# Editing a nanobody against the S4 domain of tyrosine–tRNA ligase

The starting design is a nanobody that lies along a strand of its target, the S4 RNA-binding domain of *Gluconobacter oxydans* tyrosine–tRNA ligase. All structures and binding changes here are computed predictions, not observations.

Target: LPAFRVFQEAGLAASGGEARRLIRGGGGRVNDVVVSDENQTFTLDDLRDGVLKVSYGKKKHILLRPV

Starting nanobody: QVQLQESGGGLVQAGGSLTLSCAVSGLISSISKMGWFRQAPGKEREFVAAINWDLNLAYYTDSVKGRFTISRDNAKNTVFLQMNSLKPEDTAVYYCAANLRRNRLLPITADGYDYWGQGTQVTVSS

A model of the two together, with the target as the first chain:
Amino acid sequence: LPAFRVFQEAGLAASGGEARRLIRGGGGRVNDVVVSDENQTFTLDDLRDGVLKVSYGKKKHILLRPV
Amino acid sequence: QVQLQESGGGLVQAGGSLTLSCAVSGLISSISKMGWFRQAPGKEREFVAAINWDLNLAYYTDSVKGRFTISRDNAKNTVFLQMNSLKPEDTAVYYCAANLRRNRLLPITADGYDYWGQGTQVTVSS
Repeated sequence: LPAFRVFQEAGLAASGGEARRLIRGGGGRVNDVVVSDENQTFTLDDLRDGVLKVSYGKKKHILLRPV
Repeated sequence: QVQLQESGGGLVQAGGSLTLSCAVSGLISSISKMGWFRQAPGKEREFVAAINWDLNLAYYTDSVKGRFTISRDNAKNTVFLQMNSLKPEDTAVYYCAANLRRNRLLPITADGYDYWGQGTQVTVSS
């Protein structure tokens, strides 16, 4: 999954364009690491304890789990 | 066209477990996601967990990491929320929600759901 999709699915951006702008601005993290490339791909190897933690700022966090 | 009925709430000691169930009846084929929200006294309703079986994804709020699991019966009539290691701050009325398939808003927002149960009380005592 590309990073901008991950942020859309987590509800942190309403559109792909908004997600891309969020990422380029440094406002989003995956597994507590800032994401700067909106097209960075995440795979099953990126899961920690079976989830991908997606963050906006310090306070907004959502966990995604493949089922 | 869809009815939701929650069950499994109650009073439990901190550290204990409960399993919430949401039985779905009516036009089940029109649903692609279900979720659980909770509302504590004096607070706004908040997202807890959701499952979208068209995308094969489960979603959880961070505060329930490792403690709650959402799952679905293979017959697609019942969704469960397994709640382990319960804390007093989990005390709330828990609501089950389901969408119409054409409602493609995200699973983490209340607006993404078209049908709601009446709620079941979960009380966690120390």

Numbering is sequential along each chain, not by an antibody scheme. Residues belong to the nanobody unless marked as the target's.

Asn56 and Ala58 in the CDR2 loop and framework Tyr60 form backbone hydrogen bonds with target Val67, Arg65 and Leu63, respectively. CDR2's Tyr59 hydrogen-bonds to target Glu9 and rests on target Leu64. From CDR3, Leu106 and Ile108 cover target Gly11.

Each candidate edits the incumbent, the best design so far, and replaces it only by ranking higher.

## Asn56Ile + Leu57Phe + Ala58Ile + Ile108Val

Does a greasier CDR2 with a smaller residue 108 help?

Prediction: The candidate ranks lower. Asn56 and Ala58 pair with the target strand, which bulkier side chains may disturb, but no reliable pose confirms this.

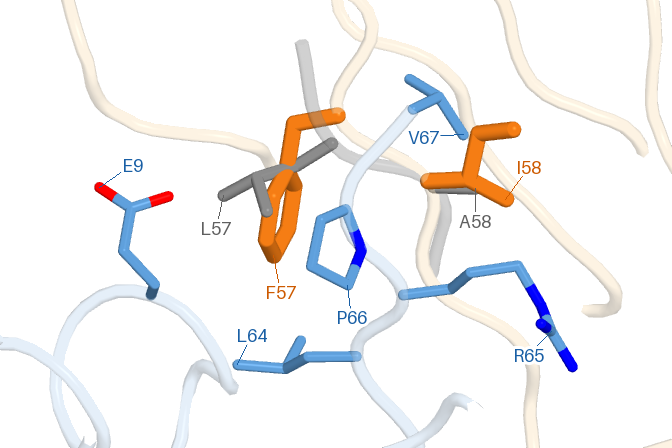
Leu57Phe and Ala58Ile overlaid on the incumbent's pose near target Arg65 and Pro66, with old side chains gray, new ones orange and target residues blue. The close-ups each come from a single predicted structure, whose polar contacts are dashed; the text goes by what most predictions agree on, which may be fewer bonds.

## Asn56Pro + Leu57Tyr

What about proline and tyrosine side by side?

Prediction: The pair is expected to hurt badly. In the incumbent, Asn56 bonds to target Val67 and Leu57 only grazes the surface. The candidate cannot be placed confidently, leaving the drop unexplained.

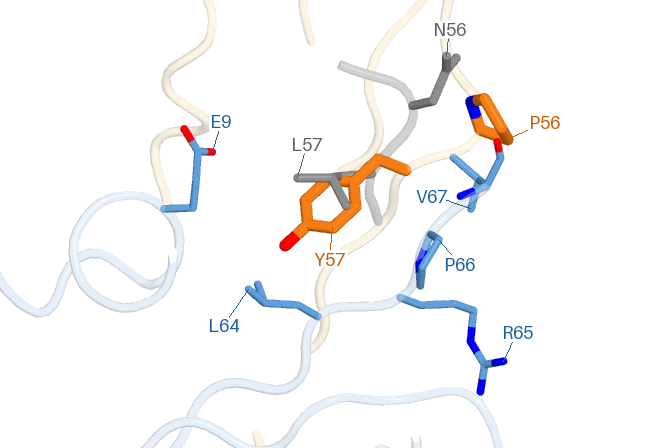
Asn56Pro and Leu57Tyr overlaid on the incumbent's pose near target Pro66 and Val67.

## Leu57Gly + Tyr59Gly + Ile108Val

Can three side chains shrink?

Prediction: This version is predicted to bind far worse. Its pose is uncertain, but glycine cannot replace Tyr59's side-chain contacts with target Glu9 and Leu64, and may loosen the strand.

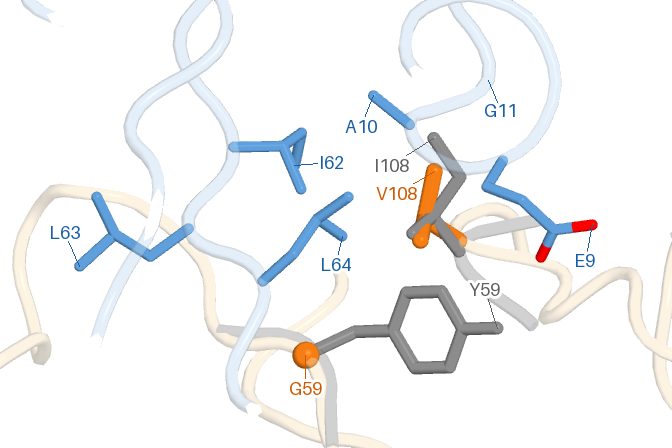
Tyr59Gly and Ile108Val superimposed on the incumbent near target Glu9, Ile62 and Leu64.

## Asn56Leu + Tyr59Gln + Ile108Tyr

What if tyrosine leaves 59 and appears at 108, with leucine at 56?

Prediction: It ranks far lower. Glutamine lacks the ring that covers target Leu64, and tyrosine may crowd Ile108's spot by target Gly11, though the new geometry is unclear.

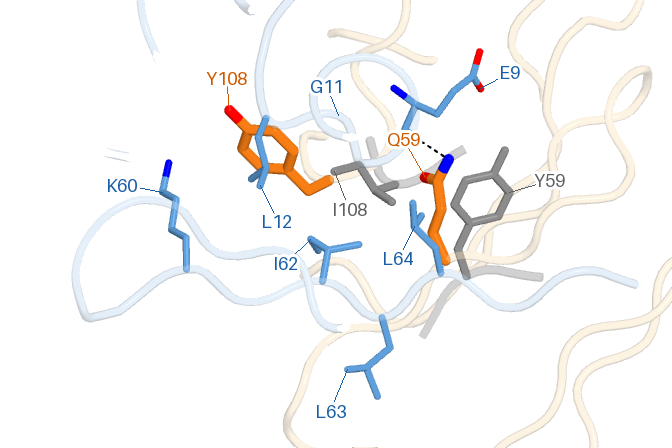
Tyr59Gln and Ile108Tyr near target Gly11, Ile62 and Leu64.

## Ile51Ala + Asn56Thr + Ala58Leu + Leu106Asn

How does a reshaped CDR2 fare with a polar residue 106?

Prediction: The set is predicted to be very damaging. No dependable pose emerges; Ile51's hydrophobic contact with target Val67 and Leu106's with target Gly11 may both suffer.

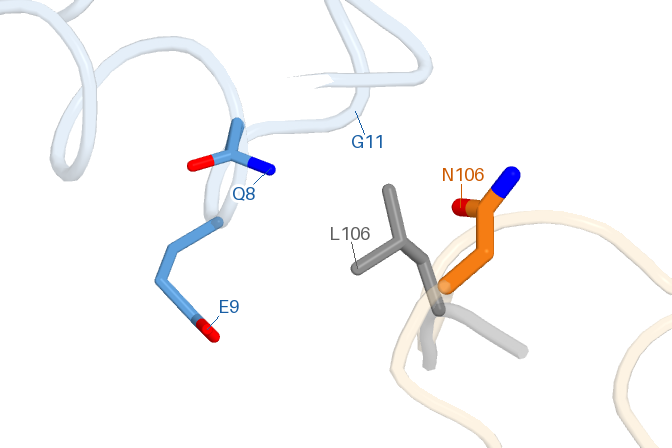
Leu106Asn overlaid on the incumbent's pose near target Gly11.

## Asn56Tyr + Tyr59Leu + Ile108Lys

Does lysine at 108 work alongside two CDR2 edits?

Prediction: Much weaker binding is expected. The pose is unresolved, but Tyr59's ring is gone, and a charge probably suits target Ile62 less than Ile108's hydrocarbon does.

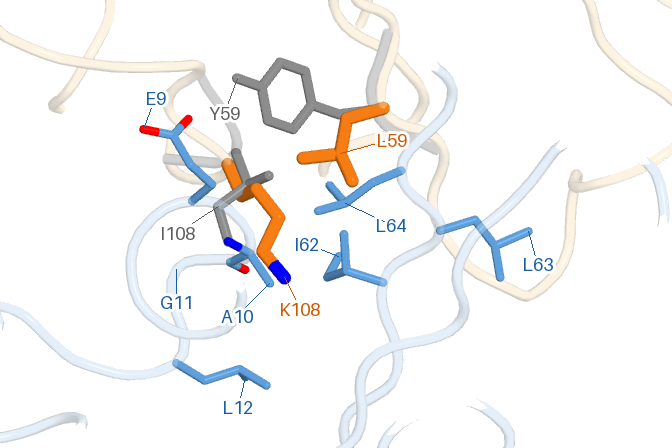
Tyr59Leu and Ile108Lys superimposed on the incumbent near target Ile62 and Leu64.

## Asn56Gly + Asn103Ser + Pro107Leu + Thr109Gly

Would more flexible loops help?

Prediction: The design ranks lower, with no trustworthy pose. Of the replaced residues, only Asn56 makes steady contact, at target Val67, so changed loop shape may contribute.

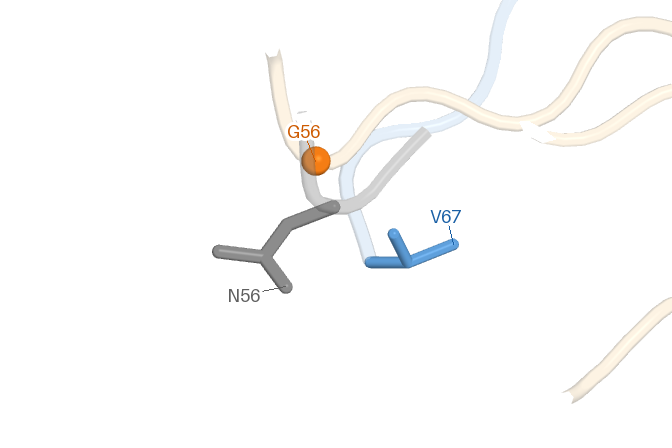
Asn56Gly beside target Val67.

## Asn56Pro + Ala110Val

How does proline fare with a CDR3 partner?

Prediction: The pair is predicted to bind worse. Asn56 touches target Val67, while Ala110 has no lasting contact. Without a credible new pose, neither edit can take the blame.

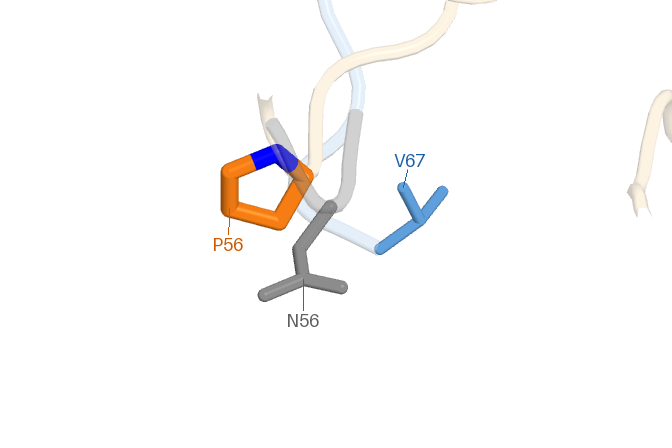
Asn56Pro beside target Val67.

## Leu55Asn + Asn56Asp + Tyr59Phe + Leu106Phe

What do two polar residues and two phenylalanines do?

Prediction: They are expected to hurt greatly. Phe59 lacks a hydroxyl to offer target Glu9, and Asp56 adds a like charge in that region. Both explanations are tentative, as is the pose.

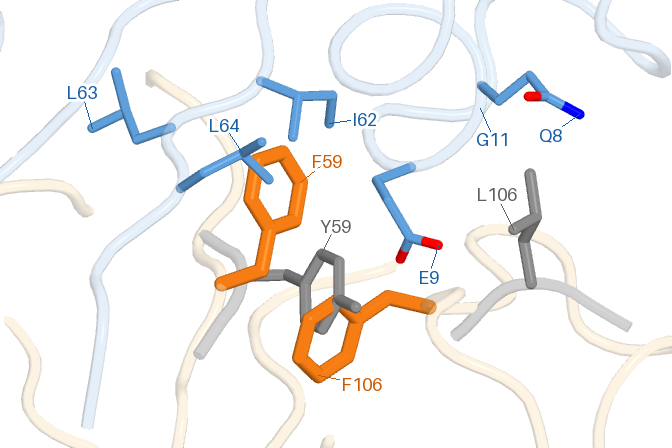
Tyr59Phe and Leu106Phe overlaid on the incumbent's pose near target Glu9 and Gly11.

## Leu57Tyr + Pro107Gly

What if tyrosine at 57 comes with glycine at 107?

Prediction: This candidate is predicted to bind better and becomes the incumbent. Where Leu57 skimmed the surface, Tyr57 lies against target Leu1, Leu64 and Pro66, a nonpolar patch suited to a broad ring. Gly107 forms a backbone hydrogen bond with target Gly11 that proline lacked, perhaps because glycine lets the loop bend closer.

Nearby, Asn52 takes over from Tyr59 in bonding to target Glu9, and Tyr59 replaces Leu106 against target Gly11. Either edit, or both, could drive the gain.

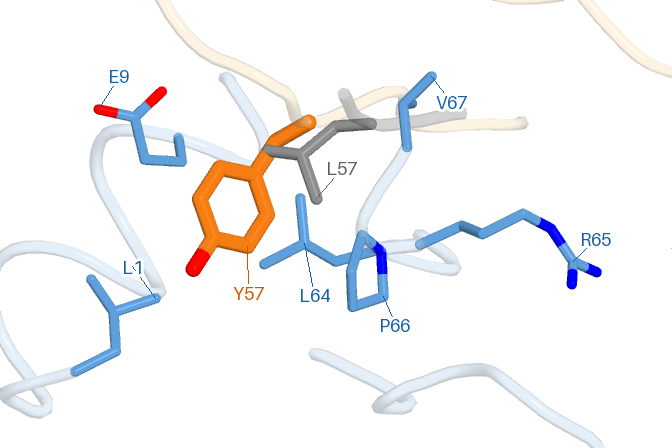
Leu57Tyr near target Leu1, Leu64 and Pro66.

## Asn52His + Asn56Val + Leu106Trp + Ile108Leu

Can two asparagines and two CDR3 hydrophobes change together?

Prediction: The result ranks far lower and has no settled pose. Histidine may disrupt Asn52's bond to target Glu9, and tryptophan may not fit Leu106's place on target Leu12 and Ala13.

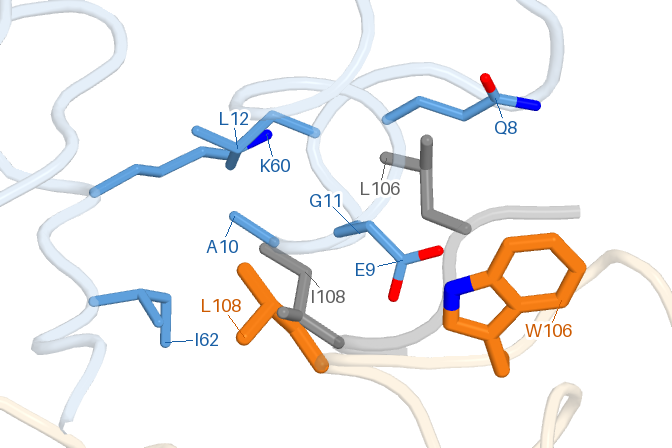
Leu106Trp and Ile108Leu near target Gly11, Leu12 and Ile62.

## Arg104Glu + Leu105Gly

What follows a charge reversal and another glycine in CDR3?

Prediction: The pair is predicted to be advantageous and is kept. Both positions only brush target Ala14, before and after. However, Ile108 gains a backbone hydrogen bond with target Gly11 while Leu106 leaves target Leu12, suggesting that the loop resettles.

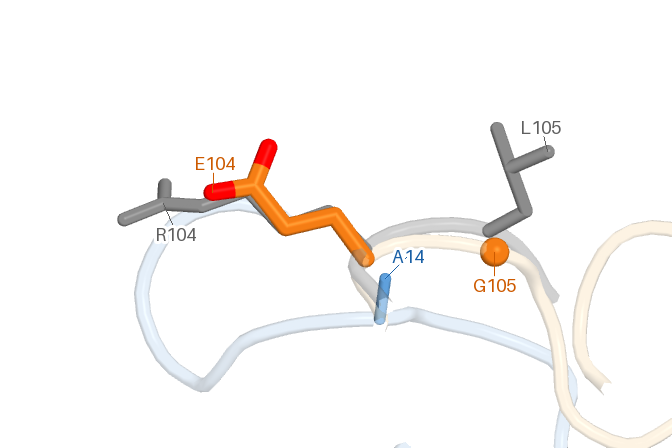
Arg104Glu and Leu105Gly near target Ala14.

## Tyr57Leu + Ala110Val

Can leucine return to 57, with valine at 110?

Prediction: Binding is predicted to be far worse. Leucine makes only glancing contacts where the ring covered target Leu1, Leu64 and Pro66, and Tyr59 loses some packing. A new salt bridge from Lys33 to target Glu9 does not compensate. Position 110 still lacks steady contact, making the lost ring the likelier cause.

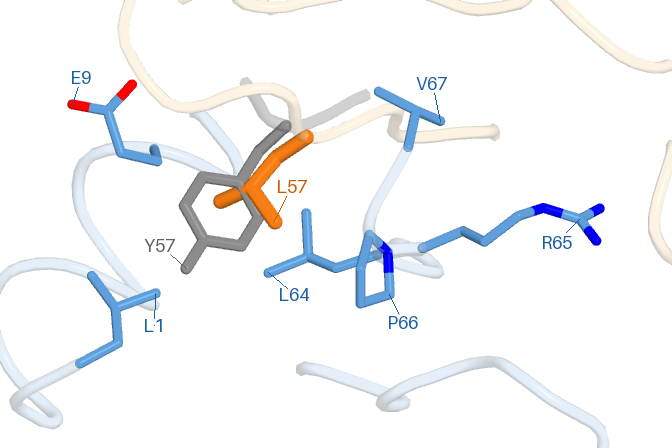
Tyr57Leu near target Leu1, Leu64 and Pro66.

## Tyr59Arg + Gly105Arg

Do two arginines help?

Prediction: They rank far lower. Arg59 gains a salt bridge and a hydrogen bond with target Glu9 but gives up tyrosine's packing against target Gly11 and Leu64. Residue 105 still just grazes target Ala14, yet Gly107 and Ile108 lose their backbone bonds to target Gly11. Charge pairing seems a poor trade for that fit.

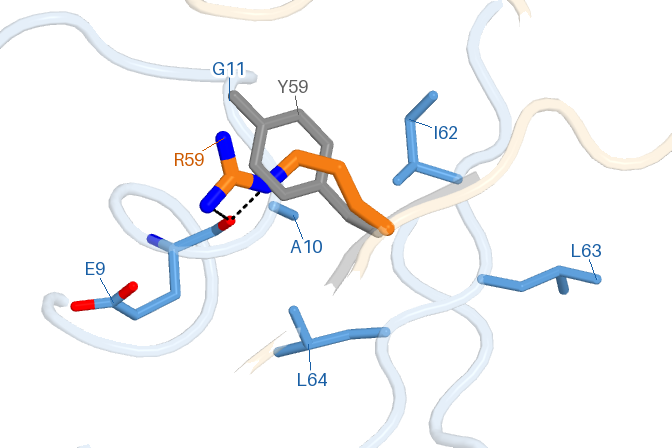
Tyr59Arg near target Glu9, Gly11 and Leu64.

## Leu55His + Tyr57Ser + Ala58Ile + Leu106Met

How do three CDR2 edits fare with methionine at 106?

Prediction: They are predicted to be highly damaging. The pose is doubtful, but serine is probably too small for Tyr57's nonpolar patch, and Leu55's contact with target Glu9 may also suffer.

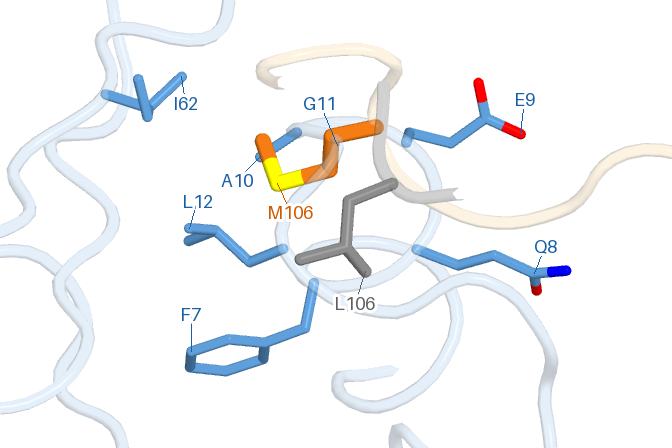
Leu106Met superimposed on the incumbent near target Gly11 and Leu12.

## Trp53Leu + Asn56Pro + Asn99Arg

Does proline at 56 suit this incumbent, alongside leucine and arginine?

Prediction: The trio is expected to help and carries forward. Pro56 keeps the backbone bond to target Val67, which proline can accept through its carbonyl, and adds packing there. Asp62 gains a backbone bond with target His61, while Leu55 eases off target Glu9.

Positions 53 and 99 have no steady contact before or after, but could act indirectly. Pro56 also appears in two earlier losers, so its value may depend on context.

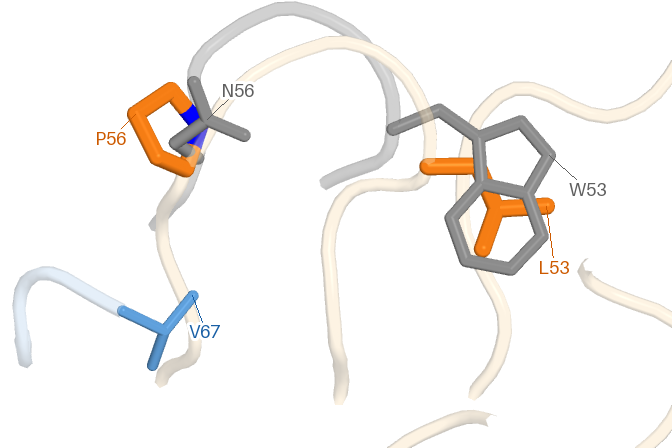
Asn56Pro and Trp53Leu with target Val67.

## Leu55Met + Glu104Ser + Ala110Val + Asp111Ser

What if two acids become serines, alongside two hydrophobic swaps?

Prediction: The candidate ranks higher and becomes the incumbent. Residues 55 and 104 still only skim target Glu9 and Ala14, respectively, and 110 and 111 have no stable target partner. The contacts do not explain the gain.

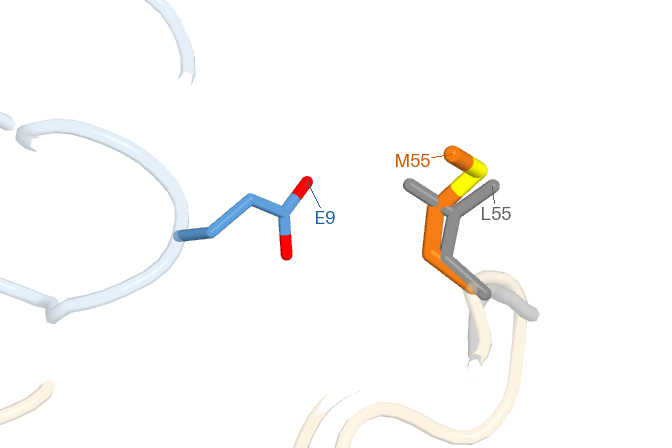
Leu55Met near target Glu9.

## Tyr57Trp + Tyr59Glu

Can tryptophan and glutamate replace the two tyrosines?

Prediction: The pair is predicted to bind far worse. Trp57 still covers the nonpolar patch, but of Tyr59's broad contacts, Glu59 retains only target Ile62. That loss, and possible repulsion from target Glu9, probably outweigh Lys33's new hydrogen bond to that residue's backbone.

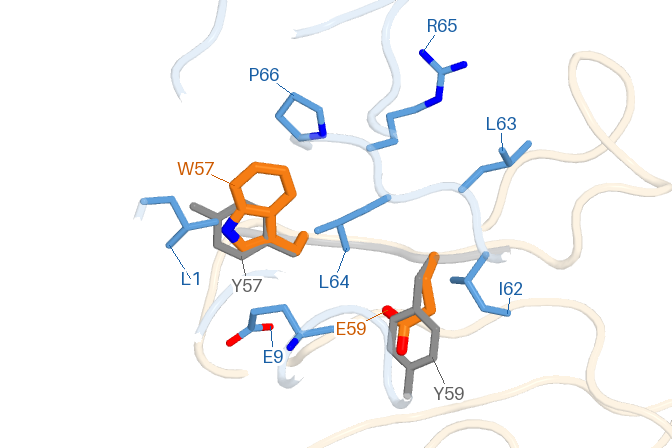
Tyr57Trp and Tyr59Glu near target Glu9, Ile62 and Leu64.

## The resulting design

The overall best is Trp53Leu + Leu55Met + Asn56Pro + Leu57Tyr + Asn99Arg + Arg104Ser + Leu105Gly + Pro107Gly + Ala110Val + Asp111Ser. It ranks far higher than the start, with a confidently modelled interface.

Final nanobody: QVQLQESGGGLVQAGGSLTLSCAVSGLISSISKMGWFRQAPGKEREFVAAINLDMPYAYYTDSVKGRFTISRDNAKNTVFLQMNSLKPEDTAVYYCAARLRRNSGLGITVSGYDYWGQGTQVTVSS

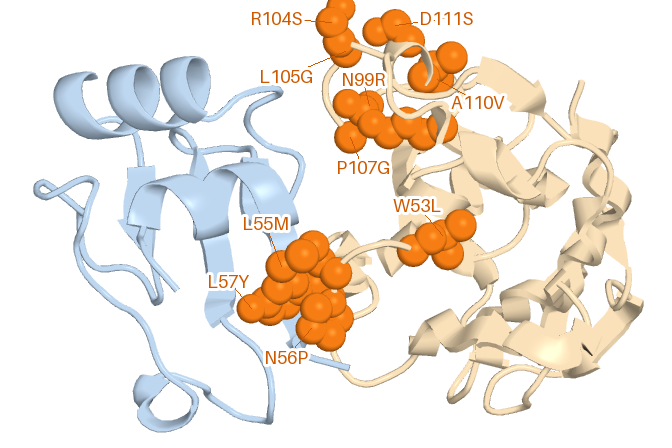
The final complex, with the target pale blue, the nanobody pale orange and changed side chains as orange spheres.

## What this target wants

The predictions favor backbone pairing from Pro56, Ala58, Tyr60 and Asp62 to the target strand spanning His61 to Val67. Framework Phe47 and Lys65 support it against target Ile62 and Leu63. Alongside, they favor tyrosine at 57, over target Leu1, Leu64 and Pro66, and at 59, bridging target Glu9–Gly11 and the strand. Asn52 supplies a polar partner for target Glu9.

In CDR3, the preferred arrangement has glycines at 105 and 107, a backbone bond to target Gly11, and aliphatic Leu106 and Ile108 on target Ala13 and Ile62.

The predictions argue against replacing Tyr59, even for a salt bridge, and against shrinking Tyr57, enlarging Ala58 or swapping Ile108. Every candidate combines edits, so these single-position preferences remain inferences.